Scientist: Our nanobody covers a mostly helical surface of a ribbon-helix-helix domain-containing protein from Rhodospirillales, where hydrophobic side chains lie among charged ones. The target sequence is MSSKEKSGLVSRNVTIGAHRTSIRLEPDMWNALRDICRREHVTIHDIATVVSVRKASGSSLPAAMRVFVMAYFRMAATEEGHSLAGHGPGGAYMFSLAEKRSEEQDNADFAPLGGNEKLSARK

The starting nanobody, numbered sequentially rather than by an antibody scheme, is QVQLVESGGGLVQAEGSLRLSCLVSGDNIRIVIAGWYRQAPGKQREFVARIYLTVFIEYADSVRGRFTISKDNSKKTLYLQMGSLQPEDTAVYYCRLERPRDYWGQGTQVTVSS

In silico complex, binder last:
Amino acid sequence: MSSKEKSGLVSRNVTIGAHRTSIRLEPDMWNALRDICRREHVTIHDIATVVSVRKASGSSLPAAMRVFVMAYFRMAATEEGHSLAGHGPGGAYMFSLAEKRSEEQDNADFAPLGGNEKLSARK
Amino acid sequence: QVQLVESGGGLVQAEGSLRLSCLVSGDNIRIVIAGWYRQAPGKQREFVARIYLTVFIEYADSVRGRFTISKDNSKKTLYLQMGSLQPEDTAVYYCRLERPRDYWGQGTQVTVSS
């Protein structure tokens, strides 16, 4: 654990057009972006360019990058995938018109649903 | 060295459908921002649809709900599925790769008969 980076952020340079800029993101965010680059056959600079072009003018690039990562993987989420990951009965509620949404999330530390993955788990 | 080759155009009856394909070829090519444009005789070239990676999609109002843009990364191919075609959709359709660099295809003719 680095006391210098209490936020857990890692800085990397990206190029958008002719400009270089520095982005600080969590290691798992960088890993997710790397996975997206591999799947899309693009570079991190390409992703930063798309996000920069599409973000609201008042939002920060790091924040928009995080939203992009979430949206990318959320679009691929399937009922089967949730089941294989050990998530609750979530897929069933997505298709029930007569049922309420799944129950509240557990916010306690080390809660089964709130447990954090290690930062290097998906390289 | 990058080439965009459209296919799938032709003559179709009103209310018909066509699927256009655009094969993107070249070494080390990336499809970051790409889209379709069209030009009817005597008119300026106009925007039809654009896709940003696989996350963001934009359509011209005149085609929203009738046309669908998509891409297949493994085939490096951009698609335009055109449904409910009308005579005013008659045009030469161009594939465009906007990023990482701006390239245009040669165009494919779509003719919708009444």

Colleague: All structures and binding outcomes here are computed predictions, not measurements. Initially, the binder's CDR2 loop lays L53, V55 and F56 over a hydrophobic patch around target V50 and F68. In CDR1, R30 pairs with target D46, while framework residues K71 and N73 engage target E40.

Scientist: Is the Y52E+T54S variant going to bind the target worse?

Colleague: No, it is predicted to bind better and becomes the current lead. In CDR2, Y52 rests against target V50 and R54; glutamate instead forms a salt bridge with that arginine, replacing binder E58 as its partner. S54 keeps threonine's hydrogen bond to target E40. Either substitution could account for the gain.

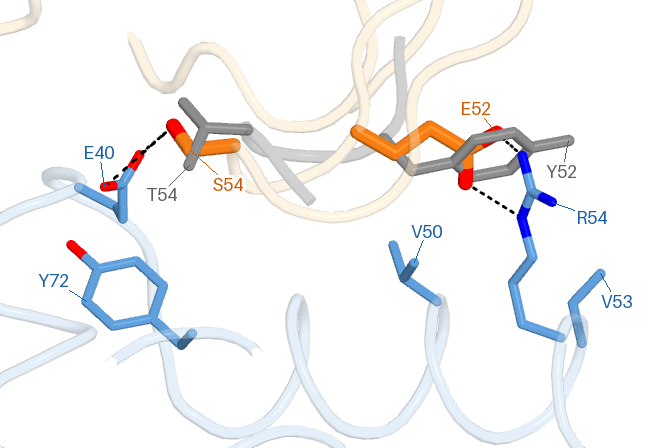
Y52E+T54S, with old side chains gray, new ones orange, and target residues, including E40, V50 and R54, blue. These views use one predicted model apiece and draw its polar contacts as dashes; the text goes by what most predictions agree on, which may be fewer bonds.

Scientist: Does binding rise after I29V+F56H?

Colleague: No, predicted binding falls. Position 29 in CDR1 makes no lasting contact either way. F56 covers target V50, R54 and F68, whereas the smaller, more polar histidine retains only R54. Lost hydrophobic contact is the likely cost.

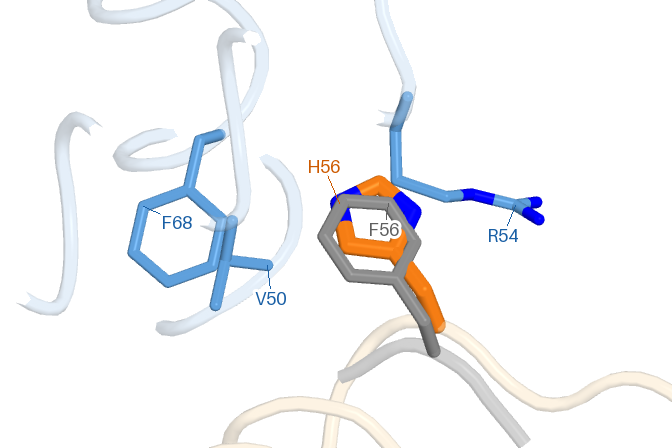
F56H beside target V50, R54 and F68.

Scientist: How does R30Y+V55A alter the way the binder recognises the target?

Colleague: Predicted recognition worsens greatly, and the binder cannot be placed reliably. Tyrosine removes the charge that pairs with target D46, and alanine shortens a side chain lying against target F68, Y72 and M75. Both losses could matter.

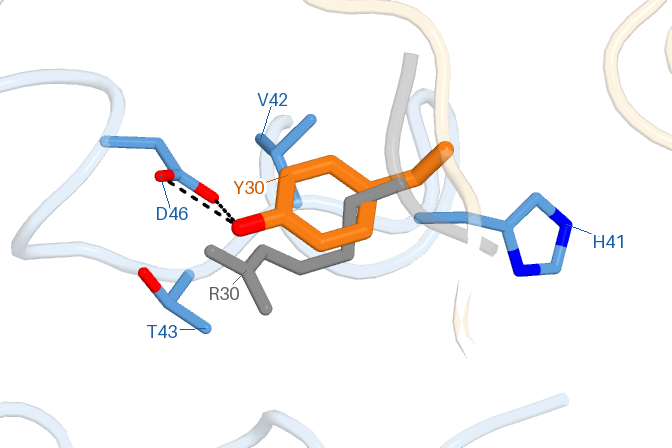
R30Y beside target H41, V42, T43 and D46.

Scientist: Is binding impaired by E52D+P100R?

Colleague: Yes, it is predicted to be impaired. D52 still pairs with target R54, but the binder shifts and R30 loses its salt bridge to target D46. Position 100 in CDR3 has no stable contact before or after. The shorter acid may pull the binder out of place, or losing proline may alter CDR3.

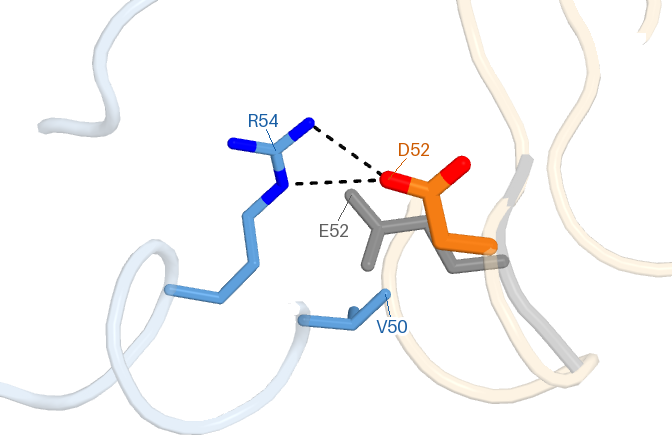
E52D beside target V50 and R54, with the old binder laid onto the new pose.

Scientist: I need a binder at least as good as the current lead. Does R30Q+I33T+L53F clear that bar?

Colleague: No, it is predicted to fall far short, with no trustworthy binding arrangement. Glutamine cannot form a salt bridge to target D46, threonine adds polarity where I33 meets target V50, and phenylalanine may crowd the leucine's site among target V42, I47, V50 and F68. Their effects cannot be separated.

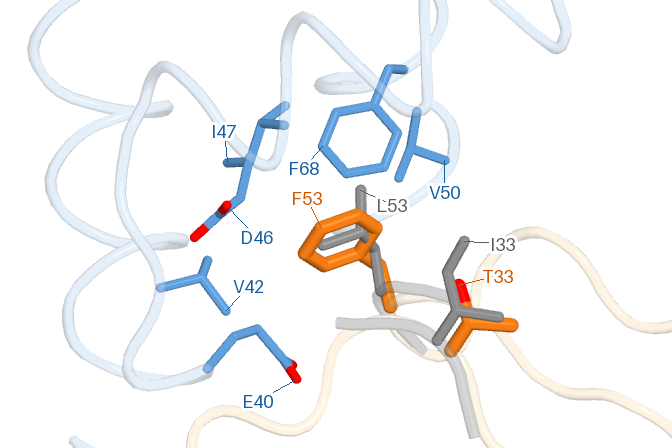
I33T+L53F beside target V42, I47, V50 and F68.

Scientist: Will I29V+I31V+L53I bind worse?

Colleague: No, better in the prediction, so all three are carried forward. Binder position 29 still lacks a steady partner, and 31 still grazes target V42. I53 keeps target I47, V50 and F68 while trading V42 for E40, and binder E58 regains its salt bridge to target R54. Isoleucine's branching may fit better, though the valines could contribute.

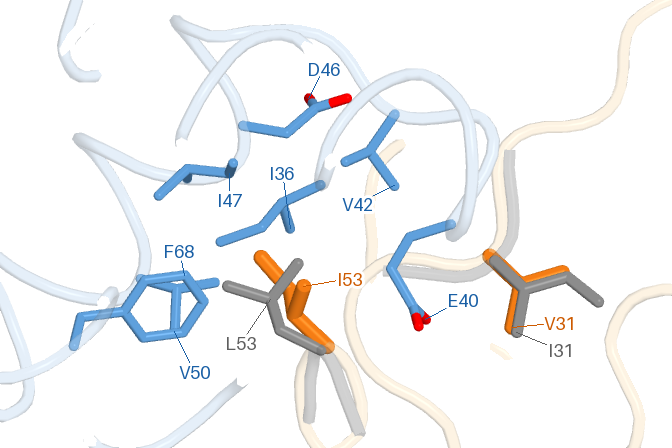
I31V+L53I beside target E40, V42, I47, V50 and F68.

Scientist: Tell me whether binding rises after E52D+I53V+R99N.

Colleague: No, computed binding falls. D52 keeps the salt bridge to target R54 but leaves target V50, and the binder's V53 loses target E40. In CDR3, position 99 merely brushes target D46 instead of T49. Shortening two neighbouring CDR2 side chains plausibly loosens the fit.

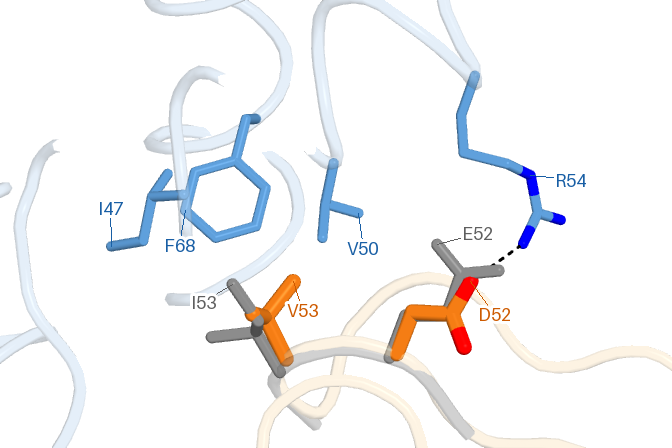
E52D+I53V beside target I47, V50, R54 and F68, with the old binder laid onto the new pose.

Scientist: What does V31I+I53L+R99Y do to recognition?

Colleague: Predicted recognition is about unchanged, and the current lead stays. Binder positions 31 and 53 revert to their earlier residues and contacts. Where arginine only skims target T49, Y99 lies against it and hydrogen-bonds to target D46. A gain there might offset the reversions, or all three might matter little.

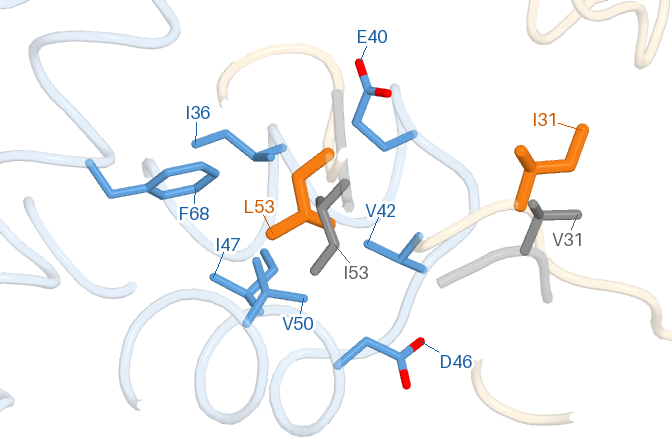
V31I+I53L beside target V42, I47, V50 and F68.

Scientist: Does V55I+R99K impair binding?

Colleague: Yes, modelled binding is impaired. I55 adds target A71 and M75 to valine's F68 and Y72, while K99 loses the faint touch on target T49 and binder N73 rests less closely on target E40. The contacts don't clearly explain the decline, but touching more surface is no guarantee of improvement.

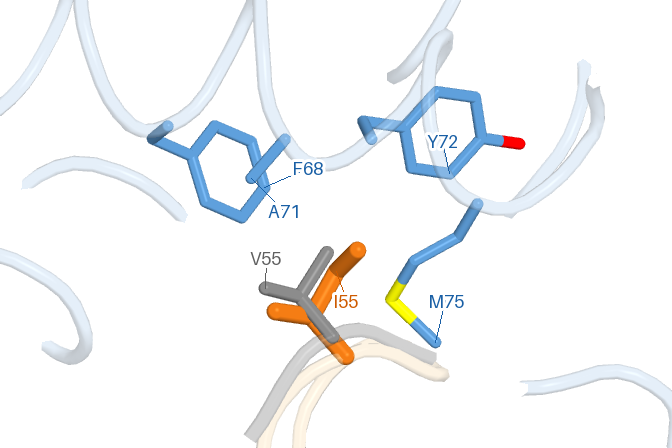
V55I beside target F68, A71, Y72 and M75.

Scientist: Does E52A+R99Y at least match the current lead?

Colleague: Yes, it is predicted to surpass it, and takes its place. A52 gives up the salt bridge to target R54 and hardly reaches the target, while Y99 settles against target T49. The binder shifts, and F56 gains target V51. That salt bridge appears dispensable: perhaps alanine lets CDR2 resettle while tyrosine supplies a broad contact surface.

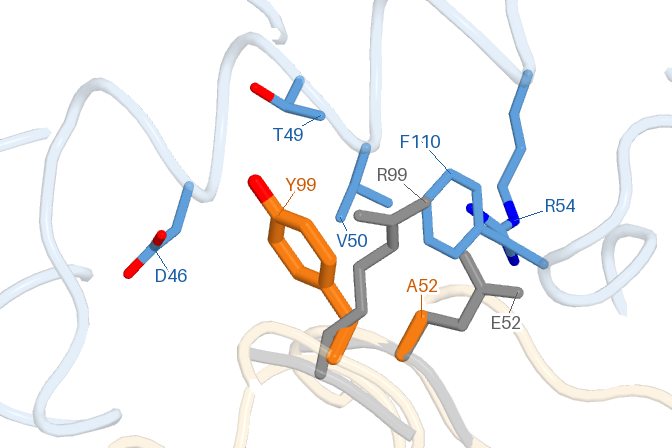
E52A+R99Y beside target D46, T49, V50 and R54, with the old binder laid onto the new pose.

Scientist: Is S54I+F56R going to bind worse?

Colleague: Yes, far worse by prediction, and the binder moves. I54 has no hydroxyl to hydrogen-bond with target E40. R56 abandons target V50, V51 and F68, keeping only target R54, another positive residue. Both substitutions seem chemically mismatched to their surroundings.

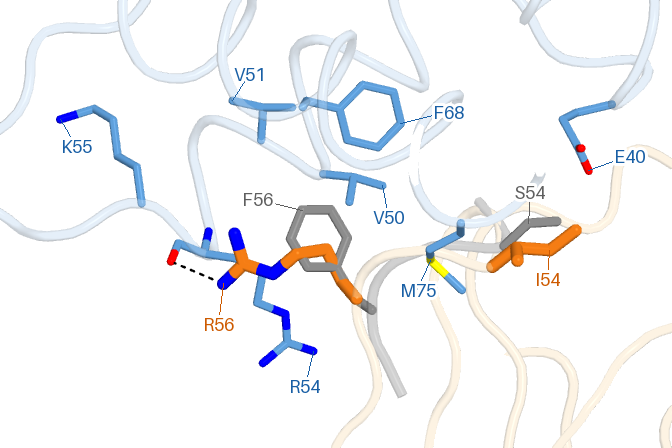
S54I+F56R beside target E40, V50, V51, R54 and F68.

Scientist: Does binding rise with R30Y+I33V?

Colleague: No, predicted binding falls steeply. Y30 hydrogen-bonds to target D46 and the T43 backbone in place of the salt bridge, and the shorter V33 scarcely reaches target V50. As the binder shifts, N73 loses target R39 and E40. The new hydrogen bonds apparently cannot make up for these losses.

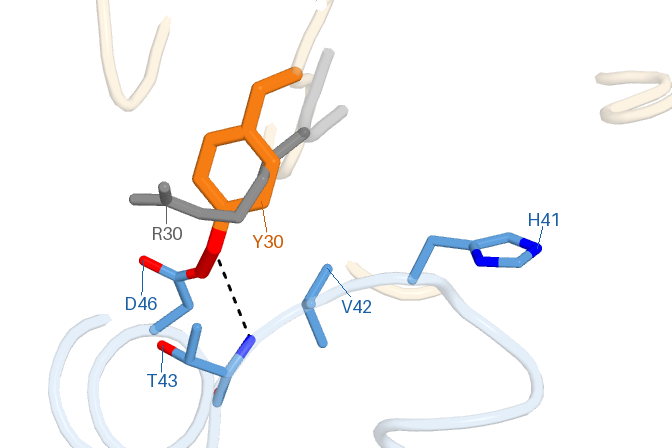
R30Y beside target H41, V42, T43 and D46.

Scientist: How does I33F+S54K change recognition?

Colleague: Modelled recognition becomes much worse. F33 meets target V53 instead of V50, and K54 replaces the hydrogen bond to target E40 with a salt bridge. However, the binder moves and its K71 loses that same partner. The larger side chains may displace the binder, merely exchanging one charge pair for another.

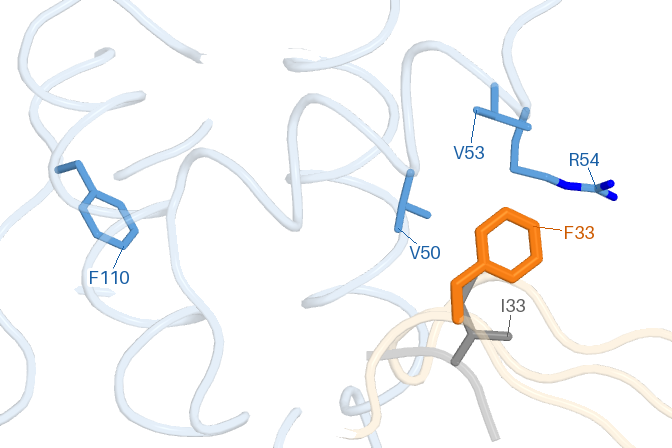
I33F beside target V50, V53 and R54.

Scientist: Is binding impaired by I53W+Y99K?

Colleague: Yes, severely, according to the prediction. W53 adds target E40, V42 and Y72 to isoleucine's contacts, but the binder shifts, breaking hydrogen bonds from S54 to target E40 and from N73 to the target R39 backbone. K99 loses tyrosine's contact with target T49. Tryptophan is probably too bulky here, though lysine may share the blame.

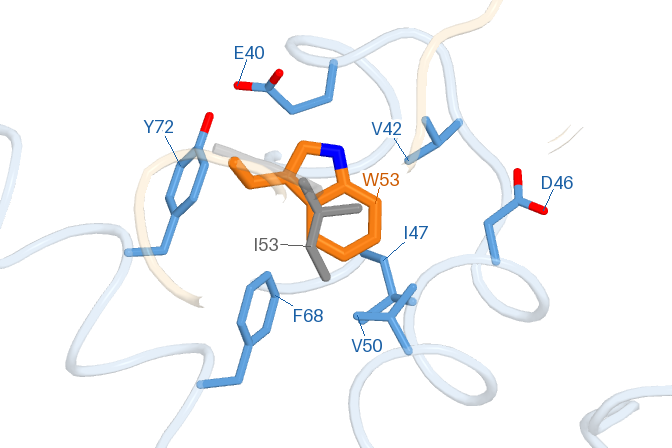
I53W beside target E40, V42, I47, V50, F68 and Y72.

Scientist: Is R30K+R50F at least as good as the current lead?

Colleague: No, its expected binding falls far short. K30 preserves the salt bridge to target D46. In CDR2, R50 grazes target R54 and P112, and phenylalanine grazes only the former. The binder moves and N73 loses its hydrogen bond to target R39, but the local contacts don't explain so large a drop.

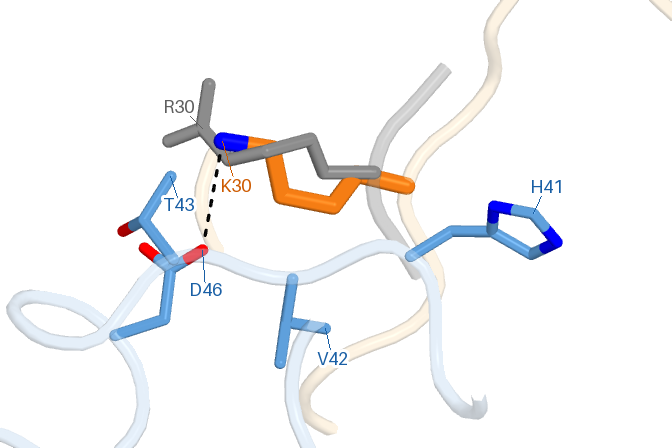
R30K beside target V42, T43 and D46.

Scientist: Will I33R+R50W+V55M bind worse?

Colleague: Yes, it is predicted to bind worse. W50 leans on target R54 and M55 adds target A71, but R33 loses isoleucine's contact with target V50. The binder shifts, parting its K71 from target E40. Those losses may outweigh the extra packing.

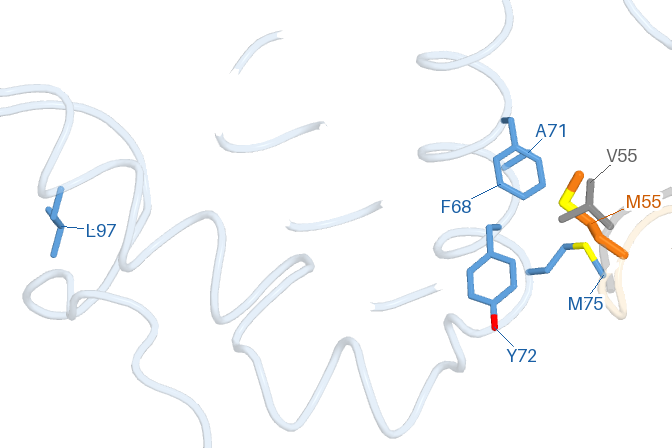
V55M beside target F68, A71, Y72 and M75.

Scientist: Does binding rise after I33P+F56L?

Colleague: No, predicted binding falls sharply, leaving no dependable arrangement to inspect. In the current lead, both residues touch target V50, with F56 also covering target V51, R54 and F68. Proline may distort the backbone, and leucine lacks the ring's broad face.

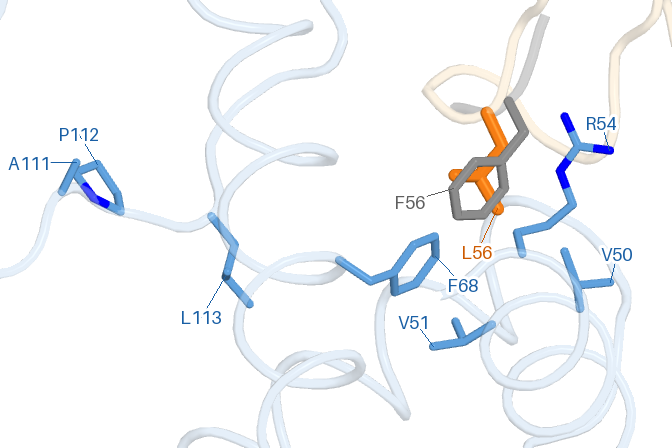
F56L beside target V50, V51, R54 and F68.

Scientist: Which design comes out best overall?

Colleague: The one carrying I29V+I31V+Y52A+L53I+T54S+R99Y relative to the start. It is predicted to bind far better than the starting nanobody, with a confidently modelled interface. Its sequence is QVQLVESGGGLVQAEGSLRLSCLVSGDNVRVVIAGWYRQAPGKQREFVARIAISVFIEYADSVRGRFTISKDNSKKTLYLQMGSLQPEDTAVYYCRLEYPRDYWGQGTQVTVSS

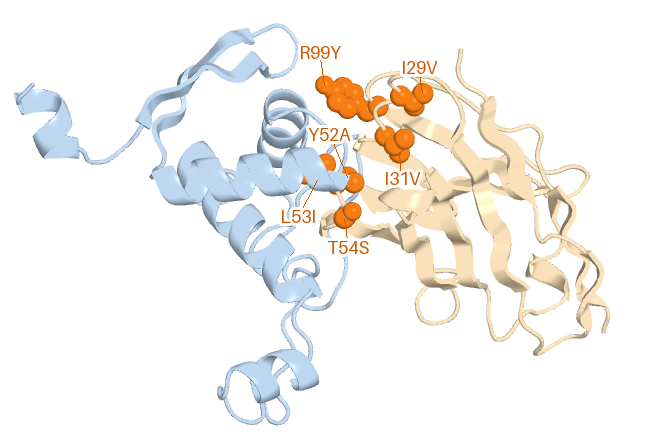
The final complex, with the target pale blue, the binder pale orange, and side chains that differ from the start as orange spheres.

Scientist: What does this target want from a binder?

Colleague: Substitutions come in groups here, so individual preferences are inferences. The predictions favor a closely fitted hydrophobic centre: binder I33 on target V50, I53 on target I47, V50 and F68, compact V55 on target F68, Y72 and M75, and aromatic F56 across target V50, V51, R54 and F68.

Around that centre, they favor arginine at binder position 30 for target D46, and a small hydroxyl side chain at 54 that joins K71 and N73 around target E40. Alanine at binder position 52 does well together with tyrosine at 99, which rests on target T49.

They disfavor variants that put polar or charged residues into the hydrophobic centre, shrink its side chains, or force large rings into binder positions 33 and 53. Added contacts tend not to pay when the binder loses part of its hold on target R39 and E40.